Client: The target is the HTH TFE/IIEalpha-type domain of transcription factor E from Ignicoccus hospitalis: PLEELLEFVRSVAGEDGVRVFKELMRYEDISEEQLTETLGMKPNDVRRALYKLERYGLVRNYKIRNENDGTYIYYWYVDRETLN

The starting nanobody, numbered sequentially along its chain, is: QVQLVESGGGLVQPGGSLRLSCAASGFREGLIAFFSMGWFRQAPGQGLEAVAAIDDEGTPTYYADSVKGRFTISRDNSKNTLYLQMNSLRAEDTAVYYCAAFKPSISGRPRPLGYWGQGTLVTVSS

A model of the two together, with the target as the first chain:
């Protein structure tokens, strides 16, 4: 059940983790920048929450190179296995 | 396991109305409420066309120009059901209509939509 999953999320990543995790569930993927903007959280708080969630295997990421300037943008998601 | 099942299709005269339903089942309790949903259609000999979409909060996010003012998308998350009210039907609305559940992608990387129904046939003819 979703409620038990969210209780686990709270235990390992706090209320910030719950906020981040629930917002991630609305997207196939989302960048840290967009996630920060949507939630209105401080960037460092979002990043900290993401890493706590990743440590426990609740979220994953991949990166895409911006060909114009060679930078990378990281996109985060909740794996379908985690939701089941 | 996860299923989307459309109903409400059939034969109707031009100017008539139909209401399509899409019942979602097999999702872990509470999860369908995080999905956007939409209706797509495929007319004989044509490609797949997006008709309407609605976000997880119940706000419509897209209507094809060809259906604006005639079709209304809605959802009832308490029943895990998506609806399409089709009014003022025209012959060109004849198609197989598909329900889909998906999540928006911020990266823009091409990805398959999430879950699809089997389709329901709508025929608009005299």

Consultant: Every structure and outcome here is predicted, and none is measured.

Client: In the first trial, is binding worse or better with the nanobody mutations isoleucine 106 to arginine and arginine 109 to serine?

Consultant: Neither; predicted binding is about unchanged, so the starting design remains the incumbent. In the binder's CDR3 loop, Arg106 keeps isoleucine's contacts with target Tyr27, Ile30 and Gln34 and its backbone pairing with Asp29, adding a hydrogen bond to Gln34. Ser109 gives up most of arginine's contact with target Tyr62 and Ile64, and binder Arg111 loses its salt bridge to target Glu28. Gains and losses may cancel.

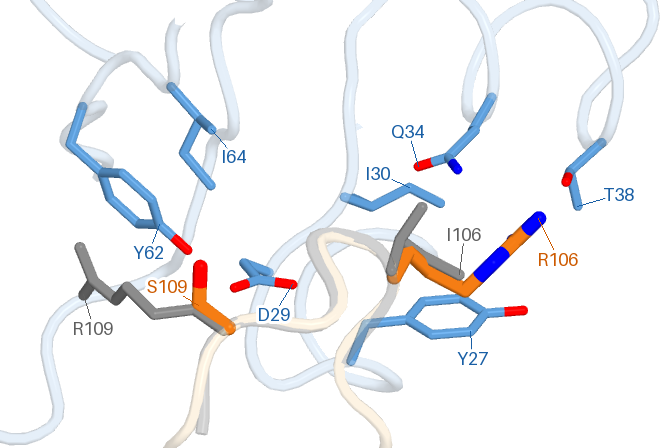
Isoleucine 106 to arginine and arginine 109 to serine near target Tyr27, Gln34 and Tyr62, with old side chains gray, new ones orange and target residues blue. Throughout, dashed lines are the polar contacts of just the one model drawn; the discussion ignores those that don't recur across predictions.

Client: Is arginine 28 to phenylalanine with isoleucine 106 to arginine a gain or a loss, in your view?

Consultant: Seemingly neither; the prediction is a wash. In CDR1, binder Arg28 touches target Pro1 and hydrogen-bonds to the Leu83 backbone, whereas phenylalanine finds no lasting partner. New contacts from binder Phe27 to target Leu83 and binder Leu31 to target Leu2 may compensate. Arg106 behaves as before.

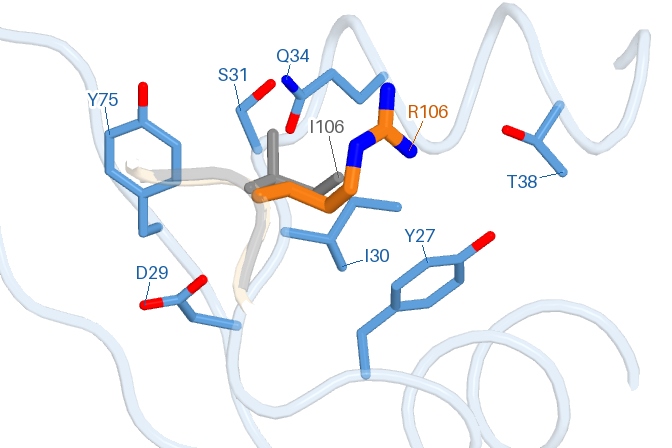
Isoleucine 106 to arginine among target Tyr27, Asp29, Ile30 and Gln34.

Client: Can you tell me whether arginine 28 to lysine, glutamate 29 to phenylalanine and isoleucine 106 to leucine improve or worsen binding?

Consultant: They worsen predicted binding greatly. The incumbent's Arg28 bonds to target Leu83, its Glu29 grazes target Leu2, and its Ile106 sits against target Tyr27 and Ile30. The variant cannot be placed reliably, so contacts cannot show which mutation is responsible.

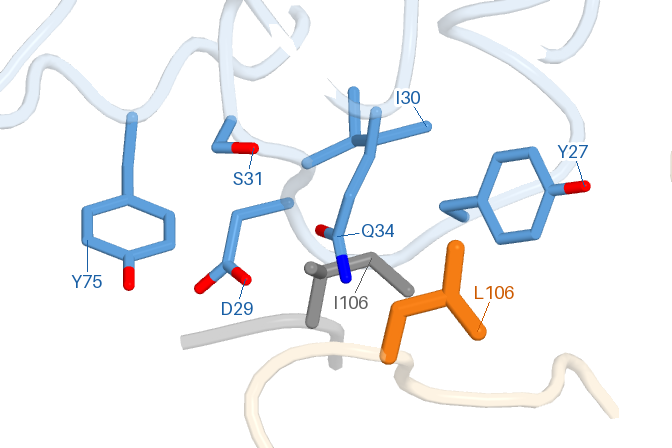
Isoleucine 106 to leucine beside target Tyr27, Asp29 and Ile30.

Client: Would glutamate 29 to tyrosine, aspartate 56 to tyrosine and serine 105 to lysine make it bind less well than the incumbent?

Consultant: Yes, far less well, by prediction, and with no dependable bound arrangement. The mutations remove the charge that binder Asp56, in CDR2, pairs with target Arg26, and the hydroxyl through which binder Ser105 bonds to target Asp29. Either loss could matter, as could the added bulk.

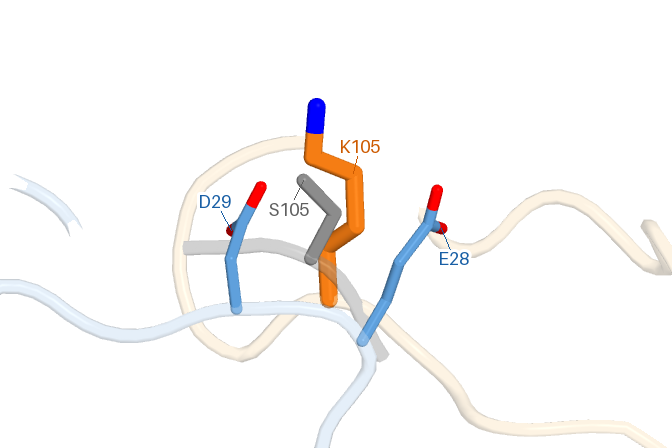
Serine 105 to lysine near target Glu28 and Asp29.

Client: What do leucine 31 to phenylalanine and lysine 103 to leucine do to binding?

Consultant: They strengthen predicted binding slightly, and both enter the incumbent. Binder residue 31 moves from target Leu83 to Leu2 and Met25, nonpolar partners that plausibly suit an aromatic ring. Binder Leu103 loses lysine's contact and hydrogen bond with target Met25 but still lies along Arg26, Tyr27 and Glu28, suggesting that a positive charge is dispensable here. Binder Phe34 also gains contact with target Arg26. Neither mutation can be credited separately.

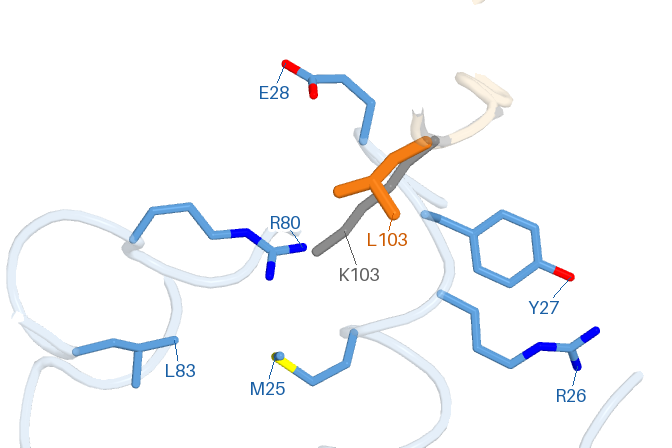
Lysine 103 to leucine against target Met25, Arg26, Tyr27 and Glu28.

Client: With phenylalanine 34 to methionine, proline 104 to asparagine and serine 105 to lysine, does it bind more tightly than the incumbent?

Consultant: No, it is expected to bind much less tightly. In the incumbent, Phe34 covers target Leu2, Lys22, Met25 and Arg26, Pro104 pairs backbones with target Glu28, and Ser105 bonds to target Asp29. The variant's placement is uncertain, but losing a broad ring, a rigid proline and a small hydroxyl together could undo both packing and loop shape.

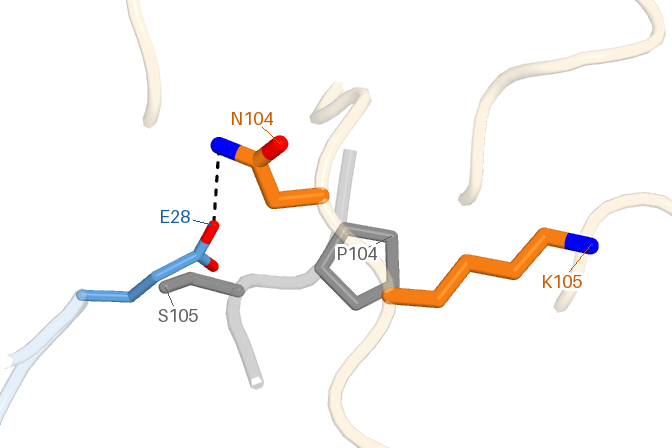
Proline 104 to asparagine and serine 105 to lysine near target Glu28, with the old binder overlaid on the new pose.

Client: Is binding worse or better with phenylalanine 34 to valine and serine 107 to phenylalanine?

Consultant: Far worse, as computed, with no trustworthy complex to inspect. Valine probably cannot span the patch that binder Phe34 covers. Binder Ser107 bonds to target Asp29 and rests against Tyr75, where a large ring without a hydroxyl may fit poorly.

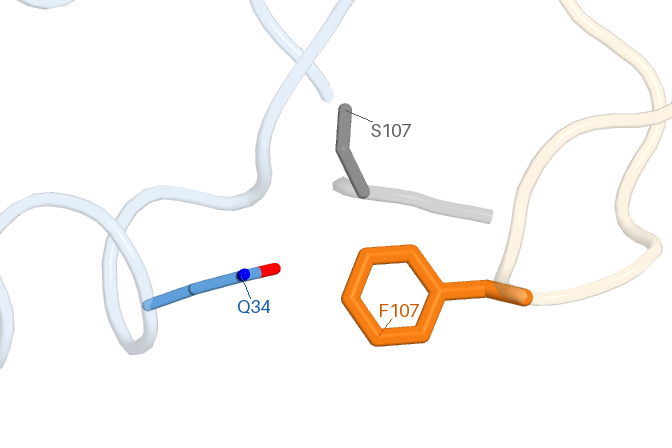
Serine 107 to phenylalanine near target Gln34, with the old binder overlaid on the new pose.

Client: Is glycine 30 to phenylalanine a gain or a loss?

Consultant: Seemingly a loss in predicted binding. Binder Gly30 only brushes target Leu2, while phenylalanine presses against Pro1 and Leu2. However, binder Phe31 loses its own contact with Leu2, and binder Arg111 leaves target Glu28. The new ring may displace a useful neighbour, which fresh contacts with target Leu83 and Asn84 apparently fail to offset.

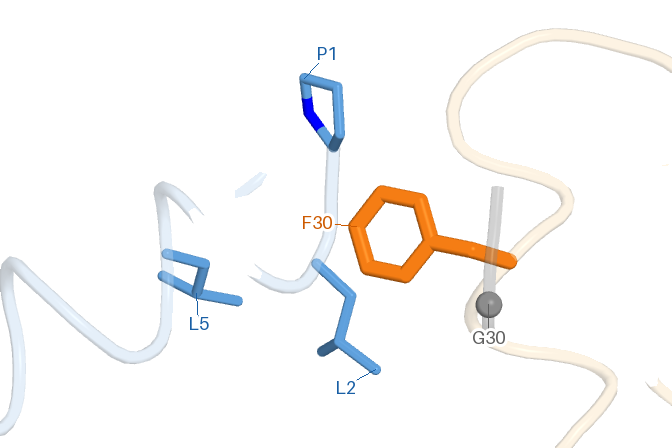
Glycine 30 to phenylalanine beside target Pro1, Leu2 and Leu5.

Client: Can you tell me whether proline 112 to threonine improves or worsens binding?

Consultant: It improves predicted binding and joins the incumbent. Binder Pro112 has no stable partner, whereas threonine hydrogen-bonds to target Glu28 through both backbone and side chain. Proline lacks the backbone NH and hydroxyl that suit a carboxylate, which likely explains the gain. Neighbouring binder Leu113 also settles against target Glu28 and Arg80.

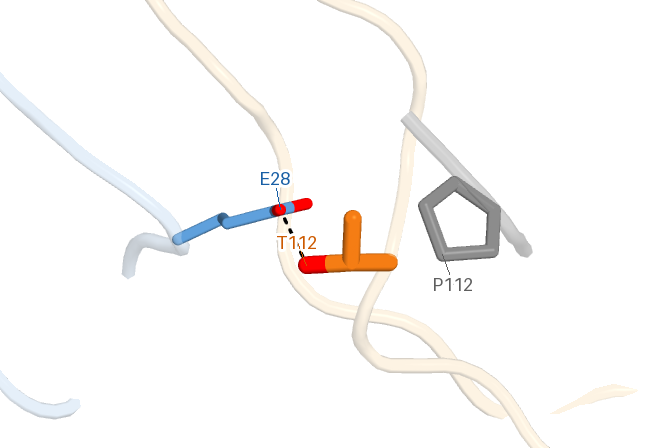
Proline 112 to threonine beside target Glu28.

Client: Would a variant with proline 104 to tryptophan and serine 105 to histidine bind less well than the incumbent?

Consultant: Yes, modelled binding is far weaker. Binder Pro104 and Ser105 fit closely along target Tyr27, Glu28 and Asp29. Bulky rings might disrupt that fit and its hydrogen bonds, though the variant's position is too uncertain to confirm it.

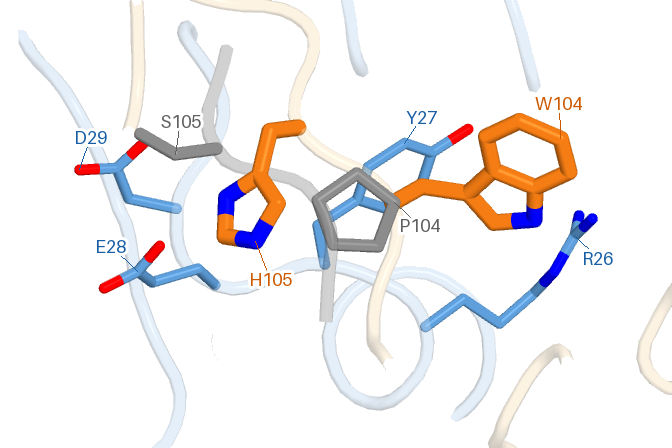
Proline 104 to tryptophan and serine 105 to histidine near target Tyr27, Glu28 and Asp29.

Client: What do glutamate 57 to aspartate, isoleucine 106 to arginine and leucine 113 to asparagine do?

Consultant: They strengthen predicted binding, and all are carried forward. Binder Arg106 reaches target Gln34, which the incumbent's isoleucine no longer touches, and retains the backbone pairing with Asp29. Binder Asp57 loses a faint contact with target Arg26, while Asn113 keeps target Glu28 but leaves Arg80. These contacts hardly explain the gain, particularly since earlier combinations containing Arg106 are neutral.

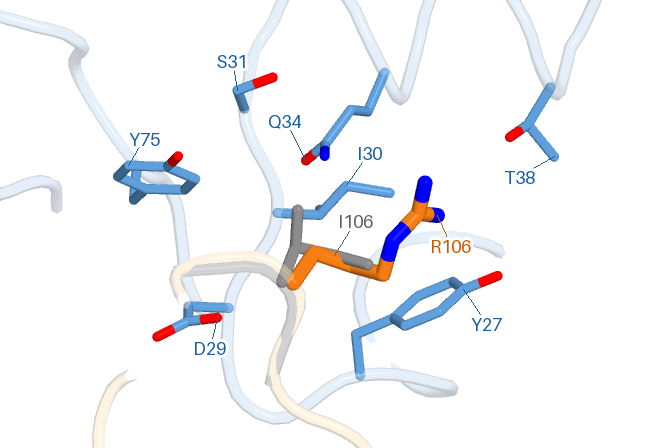
Isoleucine 106 to arginine alongside target Tyr27, Asp29, Ile30 and Gln34.

Client: With arginine 28 to leucine, threonine 112 to arginine and asparagine 113 to leucine, does it bind more tightly?

Consultant: No, less tightly, by prediction. Binder Leu28 loses arginine's hydrogen bond to target Asn84. Binder Arg112 keeps the backbone bond to target Glu28 but loses the side-chain one, forming no salt bridge despite its charge. These losses may outweigh binder Leu113's backbone bond to target Glu28 and renewed contact with Arg80.

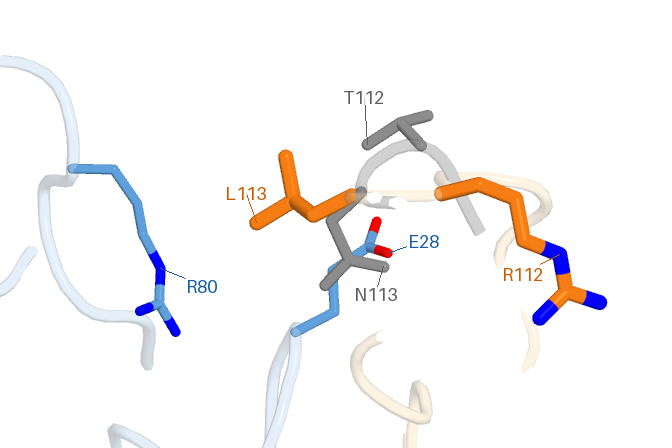
Threonine 112 to arginine and asparagine 113 to leucine near target Glu28 and Arg80.

Client: Is binding worse or better with serine 36 to alanine, leucine 103 to lysine and asparagine 113 to phenylalanine?

Consultant: Far worse in the predictions. Binder residue 36 makes no lasting contact either way, and Lys103 regains its bond to the target Met25 backbone. Binder Phe113 loses asparagine's contact with target Glu28, perhaps because a ring suits that acid poorly, and binder Phe34 loses target Arg26. The contacts only partly account for so large a drop.

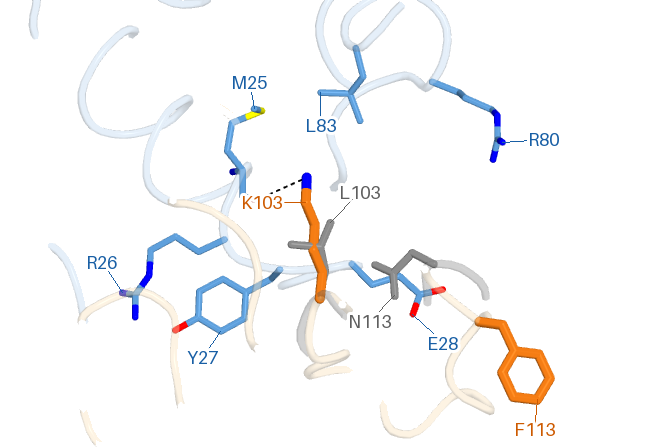
Leucine 103 to lysine and asparagine 113 to phenylalanine around target Met25, Arg26 and Glu28.

Client: Are glutamate 29 to serine, arginine 106 to leucine and arginine 111 to proline together a gain or a loss?

Consultant: Seemingly a large loss in computed binding, with no clear placement on the target. The incumbent's Glu29 pairs backbones with target Leu2, its Arg106 lies against target Tyr27, Ile30 and Gln34, and its Arg111 skims target Glu28. Both trials with binder Leu106 fare badly, but both also replace binder Glu29, so the cause stays open.

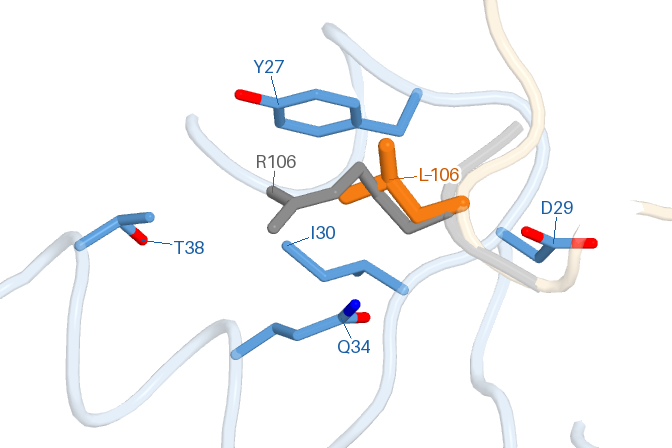
Arginine 106 to leucine near target Tyr27, Ile30 and Gln34.

Client: Do aspartate 56 to glycine, arginine 111 to proline and glycine 114 to valine improve or worsen binding?

Consultant: They improve predicted binding, giving a new incumbent. Binder Gly56 surrenders the salt bridge with target Arg26, but binder Asp55 and Asp57 both take it up, perhaps because glycine lets the loop rearrange. Binder Pro111 rests against target Glu28, which arginine scarcely reaches, while Val114 makes no steady contact. Their separate contributions are unknown.

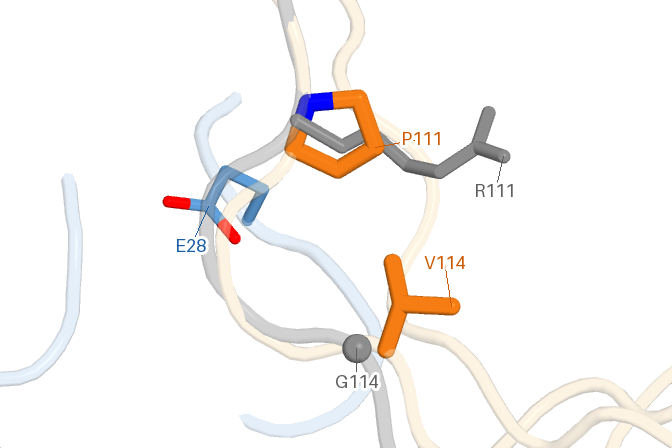
Arginine 111 to proline and glycine 114 to valine, shown with target Glu28.

Client: Would aspartate 55 to glutamate, serine 107 to methionine and asparagine 113 to lysine make it bind less well than the incumbent?

Consultant: Yes, less well, as modelled. Binder residues 55 and 57 both lose their salt bridges to target Arg26. Met107 forfeits serine's hydrogen bonds to target Asp29 and Tyr62, and Lys113 loses those the incumbent's asparagine now makes to target Glu28. Each replacement is longer, suggesting that these sites depend on precise reach as well as charge.

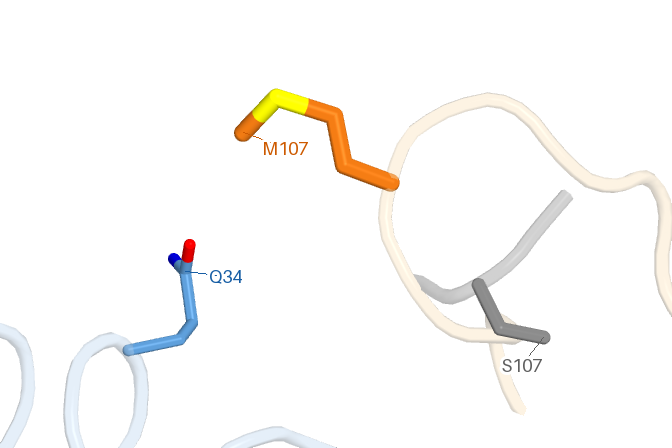
Serine 107 to methionine near target Gln34, with the old binder overlaid on the new pose.

Client: Which design is best overall?

Consultant: The present incumbent, which differs from the start by Phe31, Gly56, Asp57, Leu103, Arg106, Pro111, Thr112, Asn113 and Val114. It is predicted to bind far better than the starting nanobody, with moderate confidence in its interface. Its sequence is: QVQLVESGGGLVQPGGSLRLSCAASGFREGFIAFFSMGWFRQAPGQGLEAVAAIDGDGTPTYYADSVKGRFTISRDNSKNTLYLQMNSLRAEDTAVYYCAAFLPSRSGRPPTNVYWGQGTLVTVSS

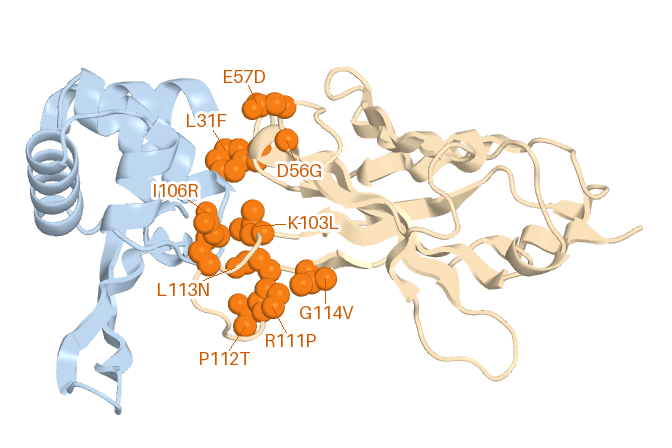
The whole final complex, with the target pale blue, the binder pale orange and side chains that differ from the start as orange spheres.

Client: What does this target want from a binder?

Consultant: The predictions favor a CDR3 that follows target Tyr27, Glu28 and Asp29 closely. Binder Leu103 supplies packing, Pro104 and Arg106 pair with the target backbone, and small Ser105 and Ser107 bond to target Asp29. Isoleucine also serves at 106. Target Glu28 appears to prefer short, neutral hydrogen-bond donors at binder 112 and 113, with Thr112 the only gain traced to a single mutation. Elsewhere, the predictions favor aromatic rings at binder 31 and 34 over target Leu2 and Met25, binder Arg28 bonding near the target's C-terminus, and binder aspartates 55 and 57 facing target Arg26.

They disfavor phenylalanine at binder 30. Less certainly, because these mutations come in combinations, they also disfavor shrinking Phe34, replacing Pro104, enlarging Ser105 or Ser107, leucine at 106, phenylalanine at 113, and long positive side chains at 112 or 113.